# Mutating a nanobody against an aspartate/glutamate racemase family protein

The target is an aspartate/glutamate racemase family protein from Actinomycetes.

Target sequence: MAEDTRTLRGGLPFYGFDVGILLLNNDTPRPVGDIGHAATWGFPVLYEVVAPAAPDLVVERAAEGLLPDFMAGARRLERAGVRAITTACGFLAIYQQELAEAVNVPVATSSLLQIPQALRLISPGRRVCVLTINASTLDHRHFAGAGVGPELLDRITVVGLEKSRHLYPALIQGARMLDVAAAEREMVDAATRAVEEDESIGAFVVECTNMPPYSAAVRAATGRPVWDVVTLVHSLHSAVVRS

Starting nanobody, numbered sequentially along the chain: QVQLVESGGGLVQAGGSLRLSCAVSGRTSDVQQVGWFRQAPGKEREFVATILWSTGWPLYADSVKGRFTISRDTAKNMVFLQMNSLKIEDTALYYCAVSDVLRLGTGFRPKFAKYWGQGTQVTVSS

Co-folded model of the target and the binder:
Amino acid sequence: MAEDTRTLRGGLPFYGFDVGILLLNNDTPRPVGDIGHAATWGFPVLYEVVAPAAPDLVVERAAEGLLPDFMAGARRLERAGVRAITTACGFLAIYQQELAEAVNVPVATSSLLQIPQALRLISPGRRVCVLTINASTLDHRHFAGAGVGPELLDRITVVGLEKSRHLYPALIQGARMLDVAAAEREMVDAATRAVEEDESIGAFVVECTNMPPYSAAVRAATGRPVWDVVTLVHSLHSAVVRS
Amino acid sequence: QVQLVESGGGLVQAGGSLRLSCAVSGRTSDVQQVGWFRQAPGKEREFVATILWSTGWPLYADSVKGRFTISRDTAKNMVFLQMNSLKIEDTALYYCAVSDVLRLGTGFRPKFAKYWGQGTQVTVSS
Repeated sequence: MAEDTRTLRGGLPFYGFDVGILLLNNDTPRPVGDIGHAATWGFPVLYEVVAPAAPDLVVERAAEGLLPDFMAGARRLERAGVRAITTACGFLAIYQQELAEAVNVPVATSSLLQIPQALRLISPGRRVCVLTINASTLDHRHFAGAGVGPELLDRITVVGLEKSRHLYPALIQGARMLDVAAAEREMVDAATRAVEEDESIGAFVVECTNMPPYSAAVRAATGRPVWDVVTLVHSLHSAVVRS
Repeated sequence: QVQLVESGGGLVQAGGSLRLSCAVSGRTSDVQQVGWFRQAPGKEREFVATILWSTGWPLYADSVKGRFTISRDTAKNMVFLQMNSLKIEDTALYYCAVSDVLRLGTGFRPKFAKYWGQGTQVTVSS
């Protein structure tokens, strides 16, 4: 038998959770692909619910007053041994700098962080379309937090689902049921209409962490690459655990 | 279904100021952003400034930053363009336009405007 010569470092009650996820206080239905469904991930994630963080407060009220609660949650995840942290709402880009400063592990608050990279990867004459749960409340602070400087704004279109009959009620208004096929149609219709009106859209960035179950359908219907929170977390995980 | 009426144009000396207004009427629930564009004789219509209706976030062309200010009054459905330190090259027919999709910065190009006003002339003399 081969002798086991490894030495392991202790200091925690449990191990193997390399990515921590700050969740809103939300009980929306979640299919596989949603950030808050454990089967979305091919590696263990550690969830931390931020109790005062109601979805409408974060999405529609700029997460006013919630920074200390998110900082405390981030510190709890760090103490539990995670190597990187993300959040369950793309609108938390507004706190990117503060949350990254609060801990010593990488923090990626939002899929919106992928916008500068997506723009560099597509032809300079093409645009990124942001798909969001609420275009009316996504403003300069969210884009600044995502590292989208003034020079990149010219290449961004924002399409919101705030008038959707299935997604918005489930994600923001506490609806108990989600018709997954109808939600998928809402995402695809918004994306295909965007491309029909502007063929220069070269990629989608999906802001909402509940929308990745529909990203494959968006990609299939539009022929454009899609960045979402799943691509963000895979990149983040690879950076801290890949050997 | 959205109608736009500009006013406030006129003749002004270089270095002077004018304030343009755009009255927005009709189905205003479709309005996501309002933009100002201008067209000088023999030139293409170009972006000047835009304002995002819900947030009031203003965005400007580089040629007008620091001199022009866009604002809106949602109660009156009005958009304004305050033009200060006017230059001869600011002479143009000025249009307001509406989009039902947010297209940030100079990304709001004339071909994406869903509705246009008739325009108001601004003439800057030396």

Every structure here, and every gain, loss or tie, is computed rather than measured.

## Round 1: Q32R, T55L and R103I

In the starting design, our reference, Gln32 grazes target Ser136 and Glu162, Thr55 rests against target Asp139, and Arg103 forms a salt bridge with target Glu197. What happens when all three change?

Prediction: A large loss, with no reliable binding pose. Isoleucine cannot keep the salt bridge, a plausible cause, though any of the mutations could contribute.

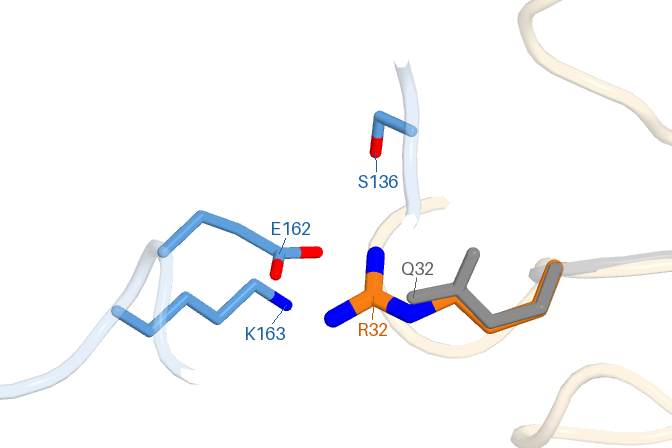
Q32R laid onto the reference pose near target Ser136, Glu162 and Lys163, with the old side chain gray, the new one orange and target residues blue. Dashes in these pictures mark polar contacts in a single prediction; only those that persist from model to model count as bonds in the text.

## Round 2: F112Y

Phe112, in the binder's CDR3 loop, lies against target Asp198. Does adding a hydroxyl help?

Prediction: Predicted affinity is lower. Tyr112 keeps the packing and gains a hydrogen bond to Asp198, so the contacts don't explain the drop.

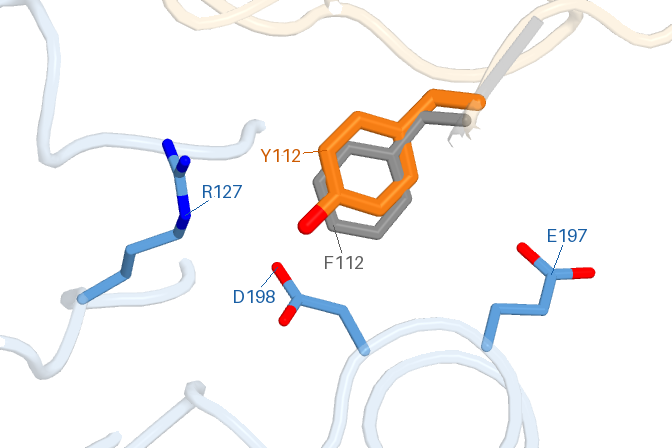
F112Y beside target Arg127, Glu197 and Asp198.

## Round 3: L104R

CDR3's Leu104 nestles among target Phe143, Leu153, Ile156 and Val158, with a backbone-to-backbone hydrogen bond to Ile156. Can arginine take its place?

Prediction: The variant is far less likely to bind, by the model, and has no convincing pose. This hydrophobic patch probably offers too little to compensate for burying a charge.

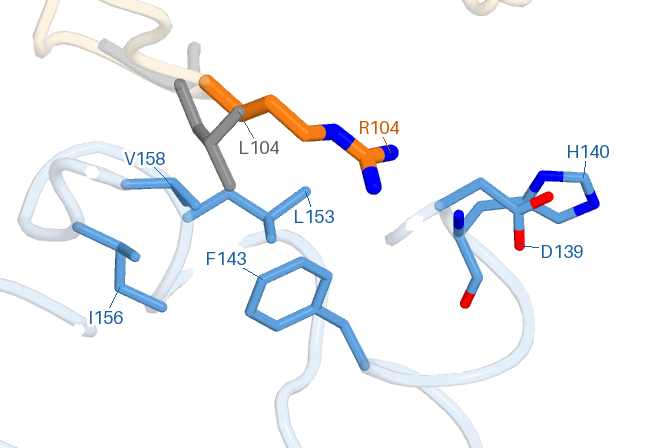
L104R laid onto the reference pose, among target Phe143, Leu153, Ile156 and Val158.

## Round 4: V101K, L102W and F112K

The binder's Val101 skims target residues 157–159 and Glu197. Leu102 contacts target Ala135 and Val158, hydrogen-bonding to the latter backbone to backbone, and Phe112 meets target Asp198. How do two lysines and a tryptophan fare?

Prediction: Predicted affinity falls sharply, and the docking is uncertain. Tryptophan may crowd the backbone pairing, but its effect cannot be separated from that of the lysines.

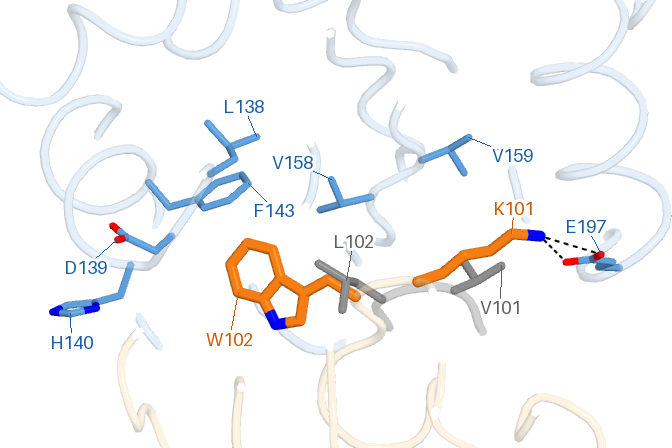
L102W and V101K near target Leu138, Val158, Val159 and Glu197.

## Round 5: R103S

The binder's Arg103 pairs with target Glu197. What does a short, neutral serine do here?

Prediction: It brings a large predicted loss. Ser103 only brushes target Arg127, Ile156 and Thr157, and a new backbone hydrogen bond from binder Leu102 to Thr157 does not compensate. This lone mutation suggests that the salt bridge matters greatly.

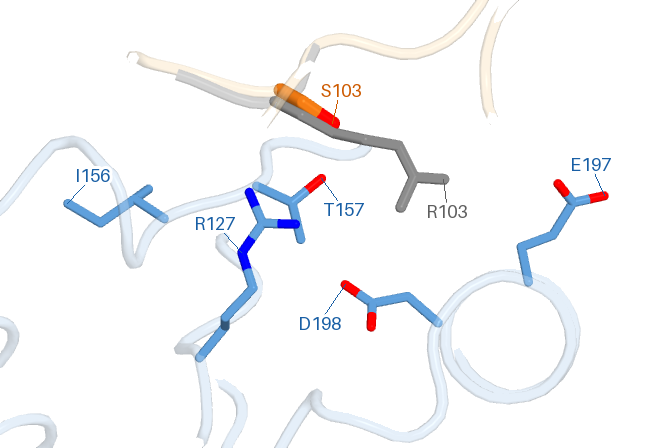
R103S with target Arg127, Ile156, Thr157, Glu197 and Asp198.

## Round 6: S54Q, L104Y and T106R

Ser54 in CDR2 sits against target Ser136, Leu104 fills the hydrophobic patch, and Thr106 touches and hydrogen-bonds to target Asp154. Is there room for larger side chains?

Prediction: Binding is much less likely, by the model, which settles on no pose. Crowding the patch or disturbing the Asp154 bonds could each be responsible.

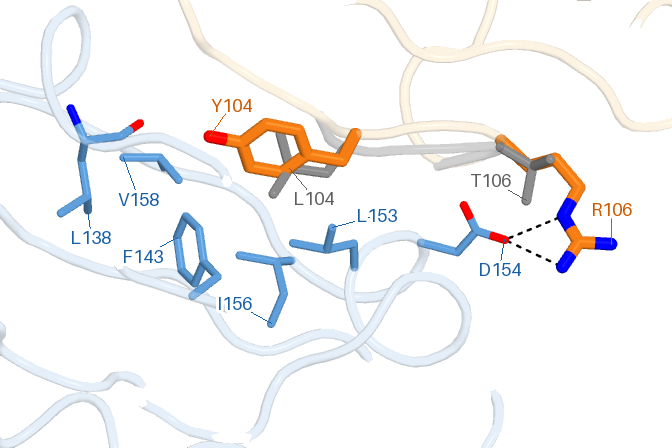
L104Y and T106R near target Phe143, Leu153, Asp154 and Ile156.

## Round 7: T55N, L102F and G107K

The binder's Thr55 meets target Asp139, Leu102 lies against target Ala135 and Val158, and Gly107 just reaches target Arg127 and Asp154. What does this trio of mutations do?

Prediction: A steep loss, without a trustworthy pose. As in round 4, an aromatic ring at 102 may be too bulky, though again other mutations accompany it.

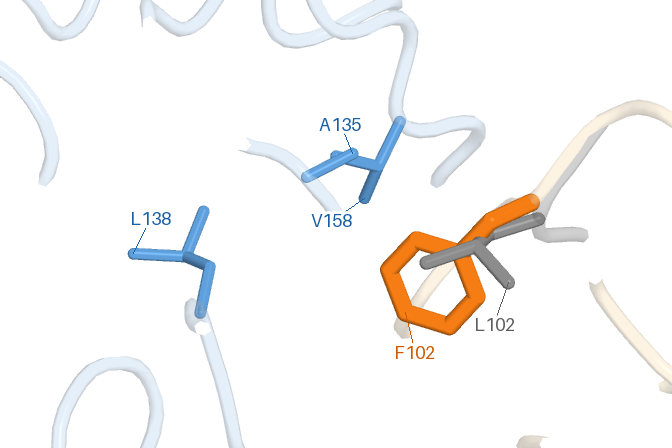
L102F laid onto the reference pose, beside target Ala135, Leu138 and Val158.

## Round 8: G107P

CDR3's Gly107 makes only glancing contact with target Arg127 and Asp154. Can proline substitute?

Prediction: Predicted affinity is far lower, and the model cannot place the binder with confidence. Glycine allows backbone angles that proline forbids, so the loop may lose a shape it needs.

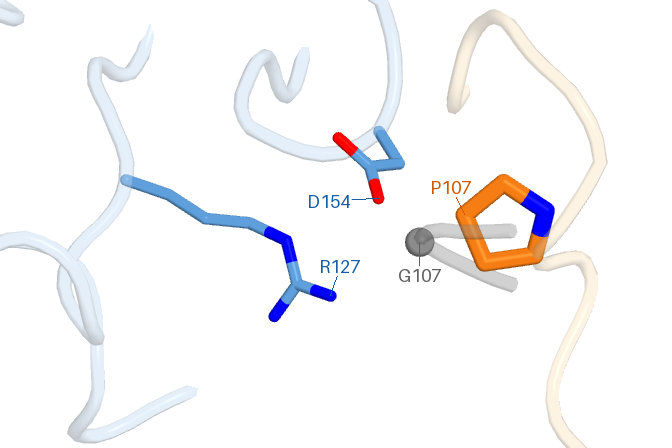
G107P near target Arg127 and Asp154.

## Round 9: L59Y, L104G and G105H

The binder's Leu59 grazes target Leu153, and Gly105 grazes target Leu153 and Asp154, while Leu104 occupies the patch. What if bulk moves from 104 to these outlying positions?

Prediction: The result is a large predicted loss and no dependable pose. Glycine would leave the patch empty, a likely cause that this combination does not isolate.

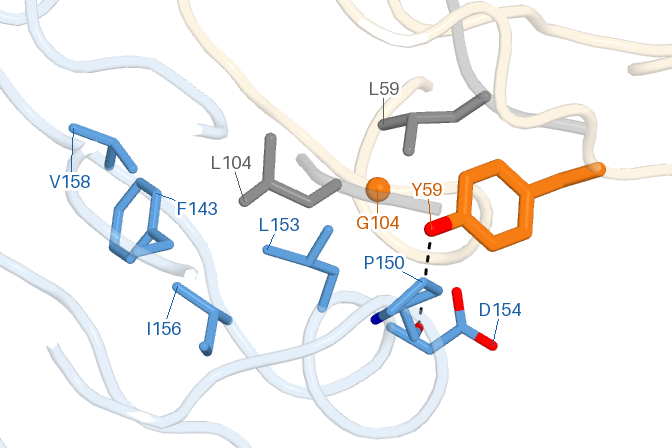
L104G and L59Y near target Phe143, Leu153, Ile156 and Val158.

## Round 10: L52F

Leu52 in CDR2 has no lasting contact with the target. Does a ring here make a difference?

Prediction: The variant is less likely to bind, by the model. Phe52 makes no lasting contact either, so any explanation is indirect, perhaps altered packing within the nanobody.

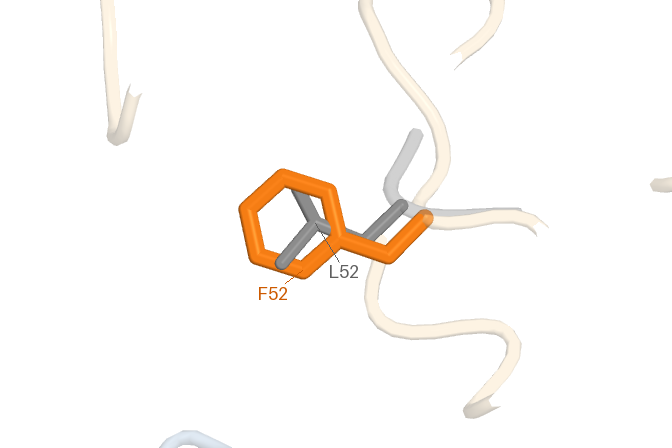
L52F, with no target residue close enough to be drawn.

## Round 11: S54G, T106A and G107E

The binder's Ser54 touches target Ser136, Thr106 bonds to target Asp154, and Gly107 lies near Asp154 and target Arg127. How do two trims and an added acid play out?

Prediction: Predicted affinity drops steeply, with the pose unresolved. Alanine lacks threonine's hydroxyl and glutamate might repel Asp154, but no single cause is established.

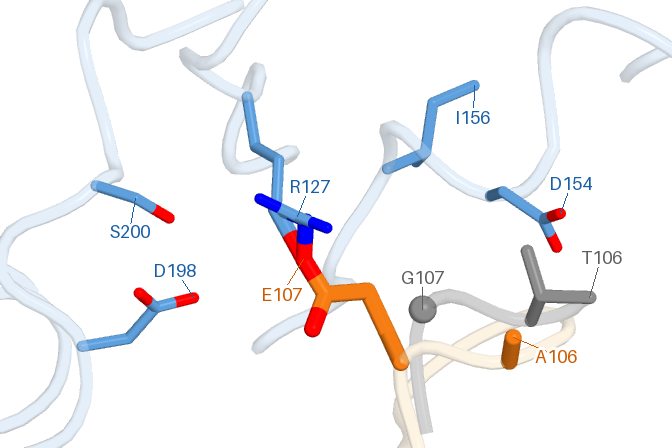
G107E and T106A near target Arg127, Asp154 and Ile156.

## Round 12: S54G, L102I and A113Y

The binder's Ser54 meets target Ser136, Leu102 meets target Ala135 and Val158, and Ala113 has no steady partner on the target. What comes of changing them together?

Prediction: A large loss. Gly54 scarcely reaches Ser136, Ile102 keeps leucine's contacts, and Tyr113 finds no partner. Elsewhere, binder Thr106 loses its hydrogen bonds and packing with target Asp154, which may explain the decline.

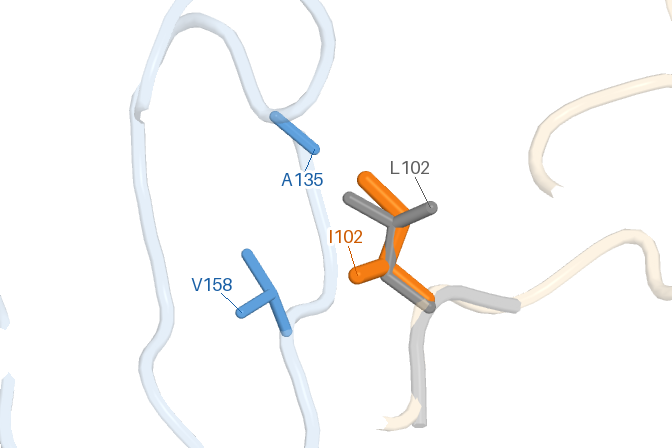
L102I beside target Ala135 and Val158.

## Round 13: R109D

CDR3's Arg109 sits close to another positive charge, target Arg127. Does reversing the binder's charge pay off?

Prediction: Binding becomes far less likely, by the model, and no credible pose emerges. Simple charge pairing would suggest the opposite, so the contacts leave this unexplained.

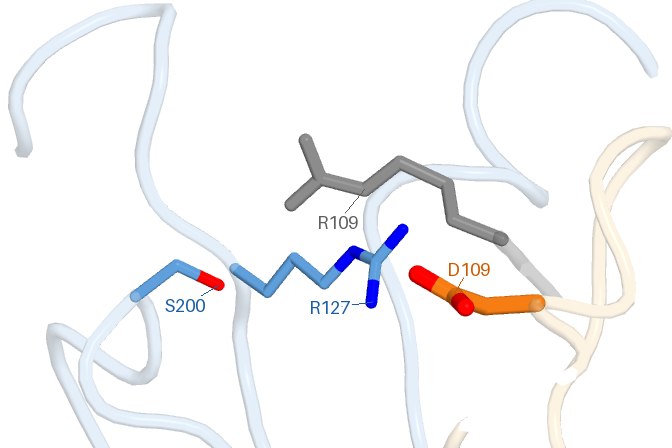
R109D near target Arg127 and Ser200.

## Round 14: S54G

The binder's Ser54 rests against target Ser136. What does removing its side chain do on its own?

Prediction: A gain, and this variant becomes the reference. Gly54 hardly touches Ser136, and binder Thr106 loses its packing against target Asp154 but keeps the hydrogen bonds. Glycine may let CDR2 settle more comfortably. The losses in rounds 11 and 12 therefore probably involve the accompanying mutations.

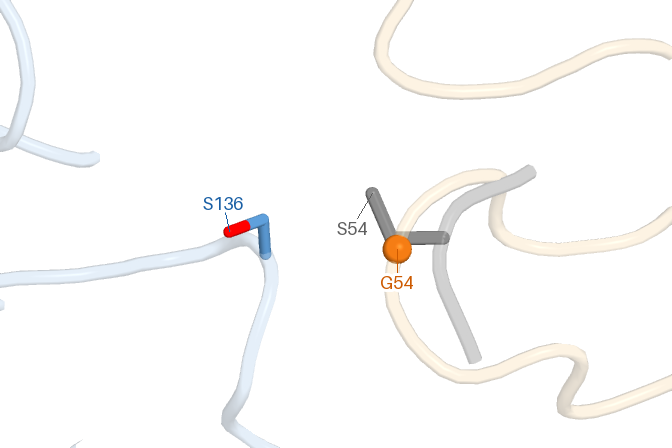
S54G beside target Ser136.

## Round 15: R109K

The binder's Arg109 still lies near target Arg127. How does lysine compare?

Prediction: Predicted affinity is about the same, so the reference keeps arginine. Lys109 only brushes Arg127. Together with round 13, this suggests that the position suits a long, positive side chain despite its neighbor.

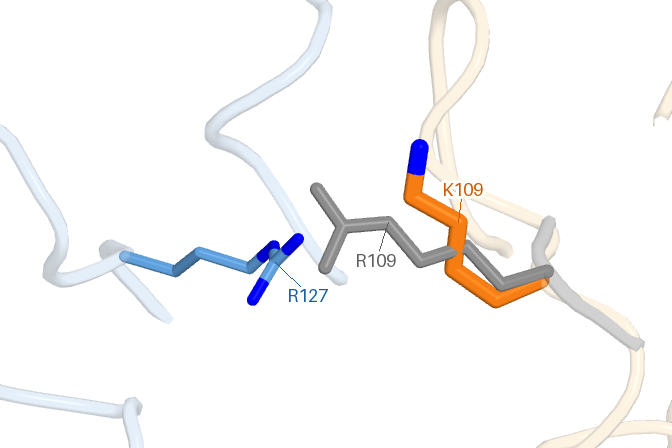
R109K beside target Arg127.

## Round 16: G54L, D100E and V101I

In the current reference, Gly54 grazes target Ser136, Asp100 forms a salt bridge with target Arg193 near the like-charged Glu197, and Val101 contacts target Val159. What if each grows?

Prediction: The variant is much less likely to bind, by the model. Leu54 presses against Ser136 and binder Thr106 regains its packing on target Asp154. However, Glu100 loses the salt bridge, Ile101 makes only faint contacts, and binder Leu104 slips off target Val158. The larger side chains may shift CDR3 out of place.

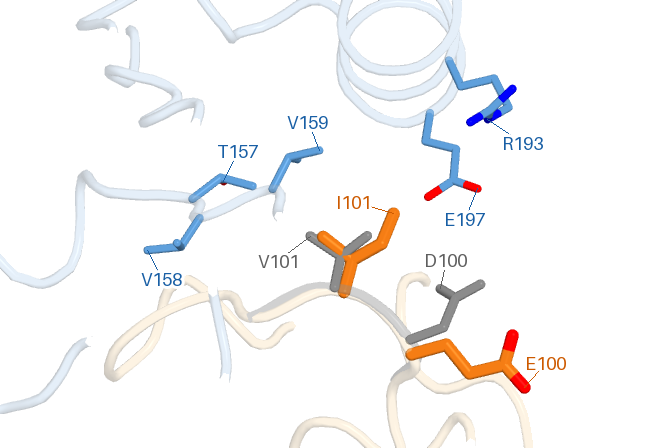
V101I and D100E near target Thr157, Val158, Val159, Arg193 and Glu197.

## Round 17: Q32K, L102I and K114D

In the reference, CDR1's Gln32 hydrogen-bonds to target Glu162, Leu102 lies against target Ala135 and Val158, and Lys114 has no steady target contact. How does this combination fare?

Prediction: Predicted affinity is higher, and all three mutations are kept. Lys32 rests against Glu162 and forms a salt bridge with it, although target Lys163 is nearby. Ile102 preserves the packing and backbone bond, while Asp114 has no steady contact. The salt bridge is a plausible source of the gain, but no mutation is isolated.

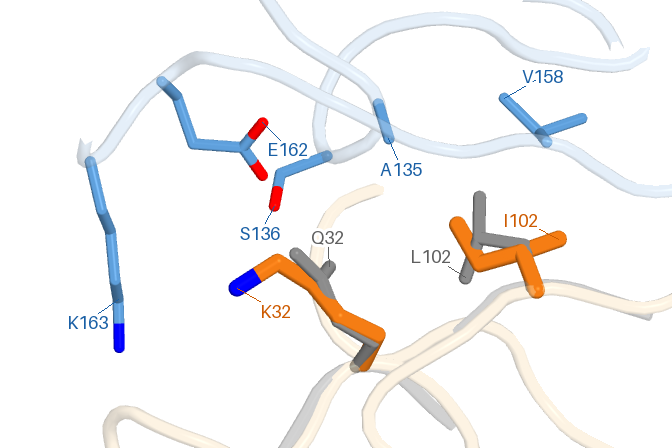
L102I and Q32K with target Ala135, Ser136, Val158, Glu162 and Lys163.

## The final design

The best design overall carries Q32K, S54G, L102I and K114D. Its predicted affinity is far higher than the starting design's, and its interface is modelled with confidence.

Final sequence: QVQLVESGGGLVQAGGSLRLSCAVSGRTSDVKQVGWFRQAPGKEREFVATILWGTGWPLYADSVKGRFTISRDTAKNMVFLQMNSLKIEDTALYYCAVSDVIRLGTGFRPKFADYWGQGTQVTVSS

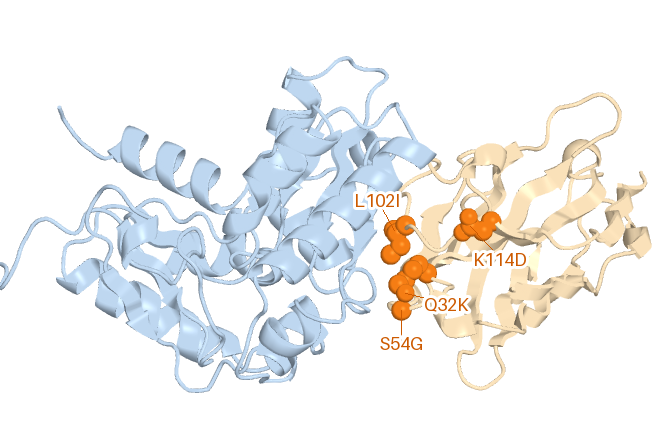
The final complex, with the target pale blue, the binder pale orange and the side chains that differ from the start as orange spheres.

## What this target wants from a binder

The predictions favor a CDR3 whose backbone pairs with target Ile156 and Val158. That means leucine or isoleucine at binder position 102, and leucine at 104 for the hydrophobic patch around target Phe143 and Leu153. Binder Trp57, never mutated, covers the same patch.

Around this core, they favor matched polar partners: binder Arg103 with target Glu197, Asp100 with target Arg193, Thr106 with target Asp154, and Lys32 and Asp30 with target Glu162 and Lys163, respectively. Of these, only Arg103 was tested alone. The binder also does best with glycine at 54 and 107, phenylalanine at 112, and arginine or lysine at 109.

The predictions argue against arginine at 104, serine at 103, proline at 107, aspartate at 109, phenylalanine at 52 and tyrosine at 112. Aromatic rings at 102 or 104 also look risky, though they appeared only alongside other mutations.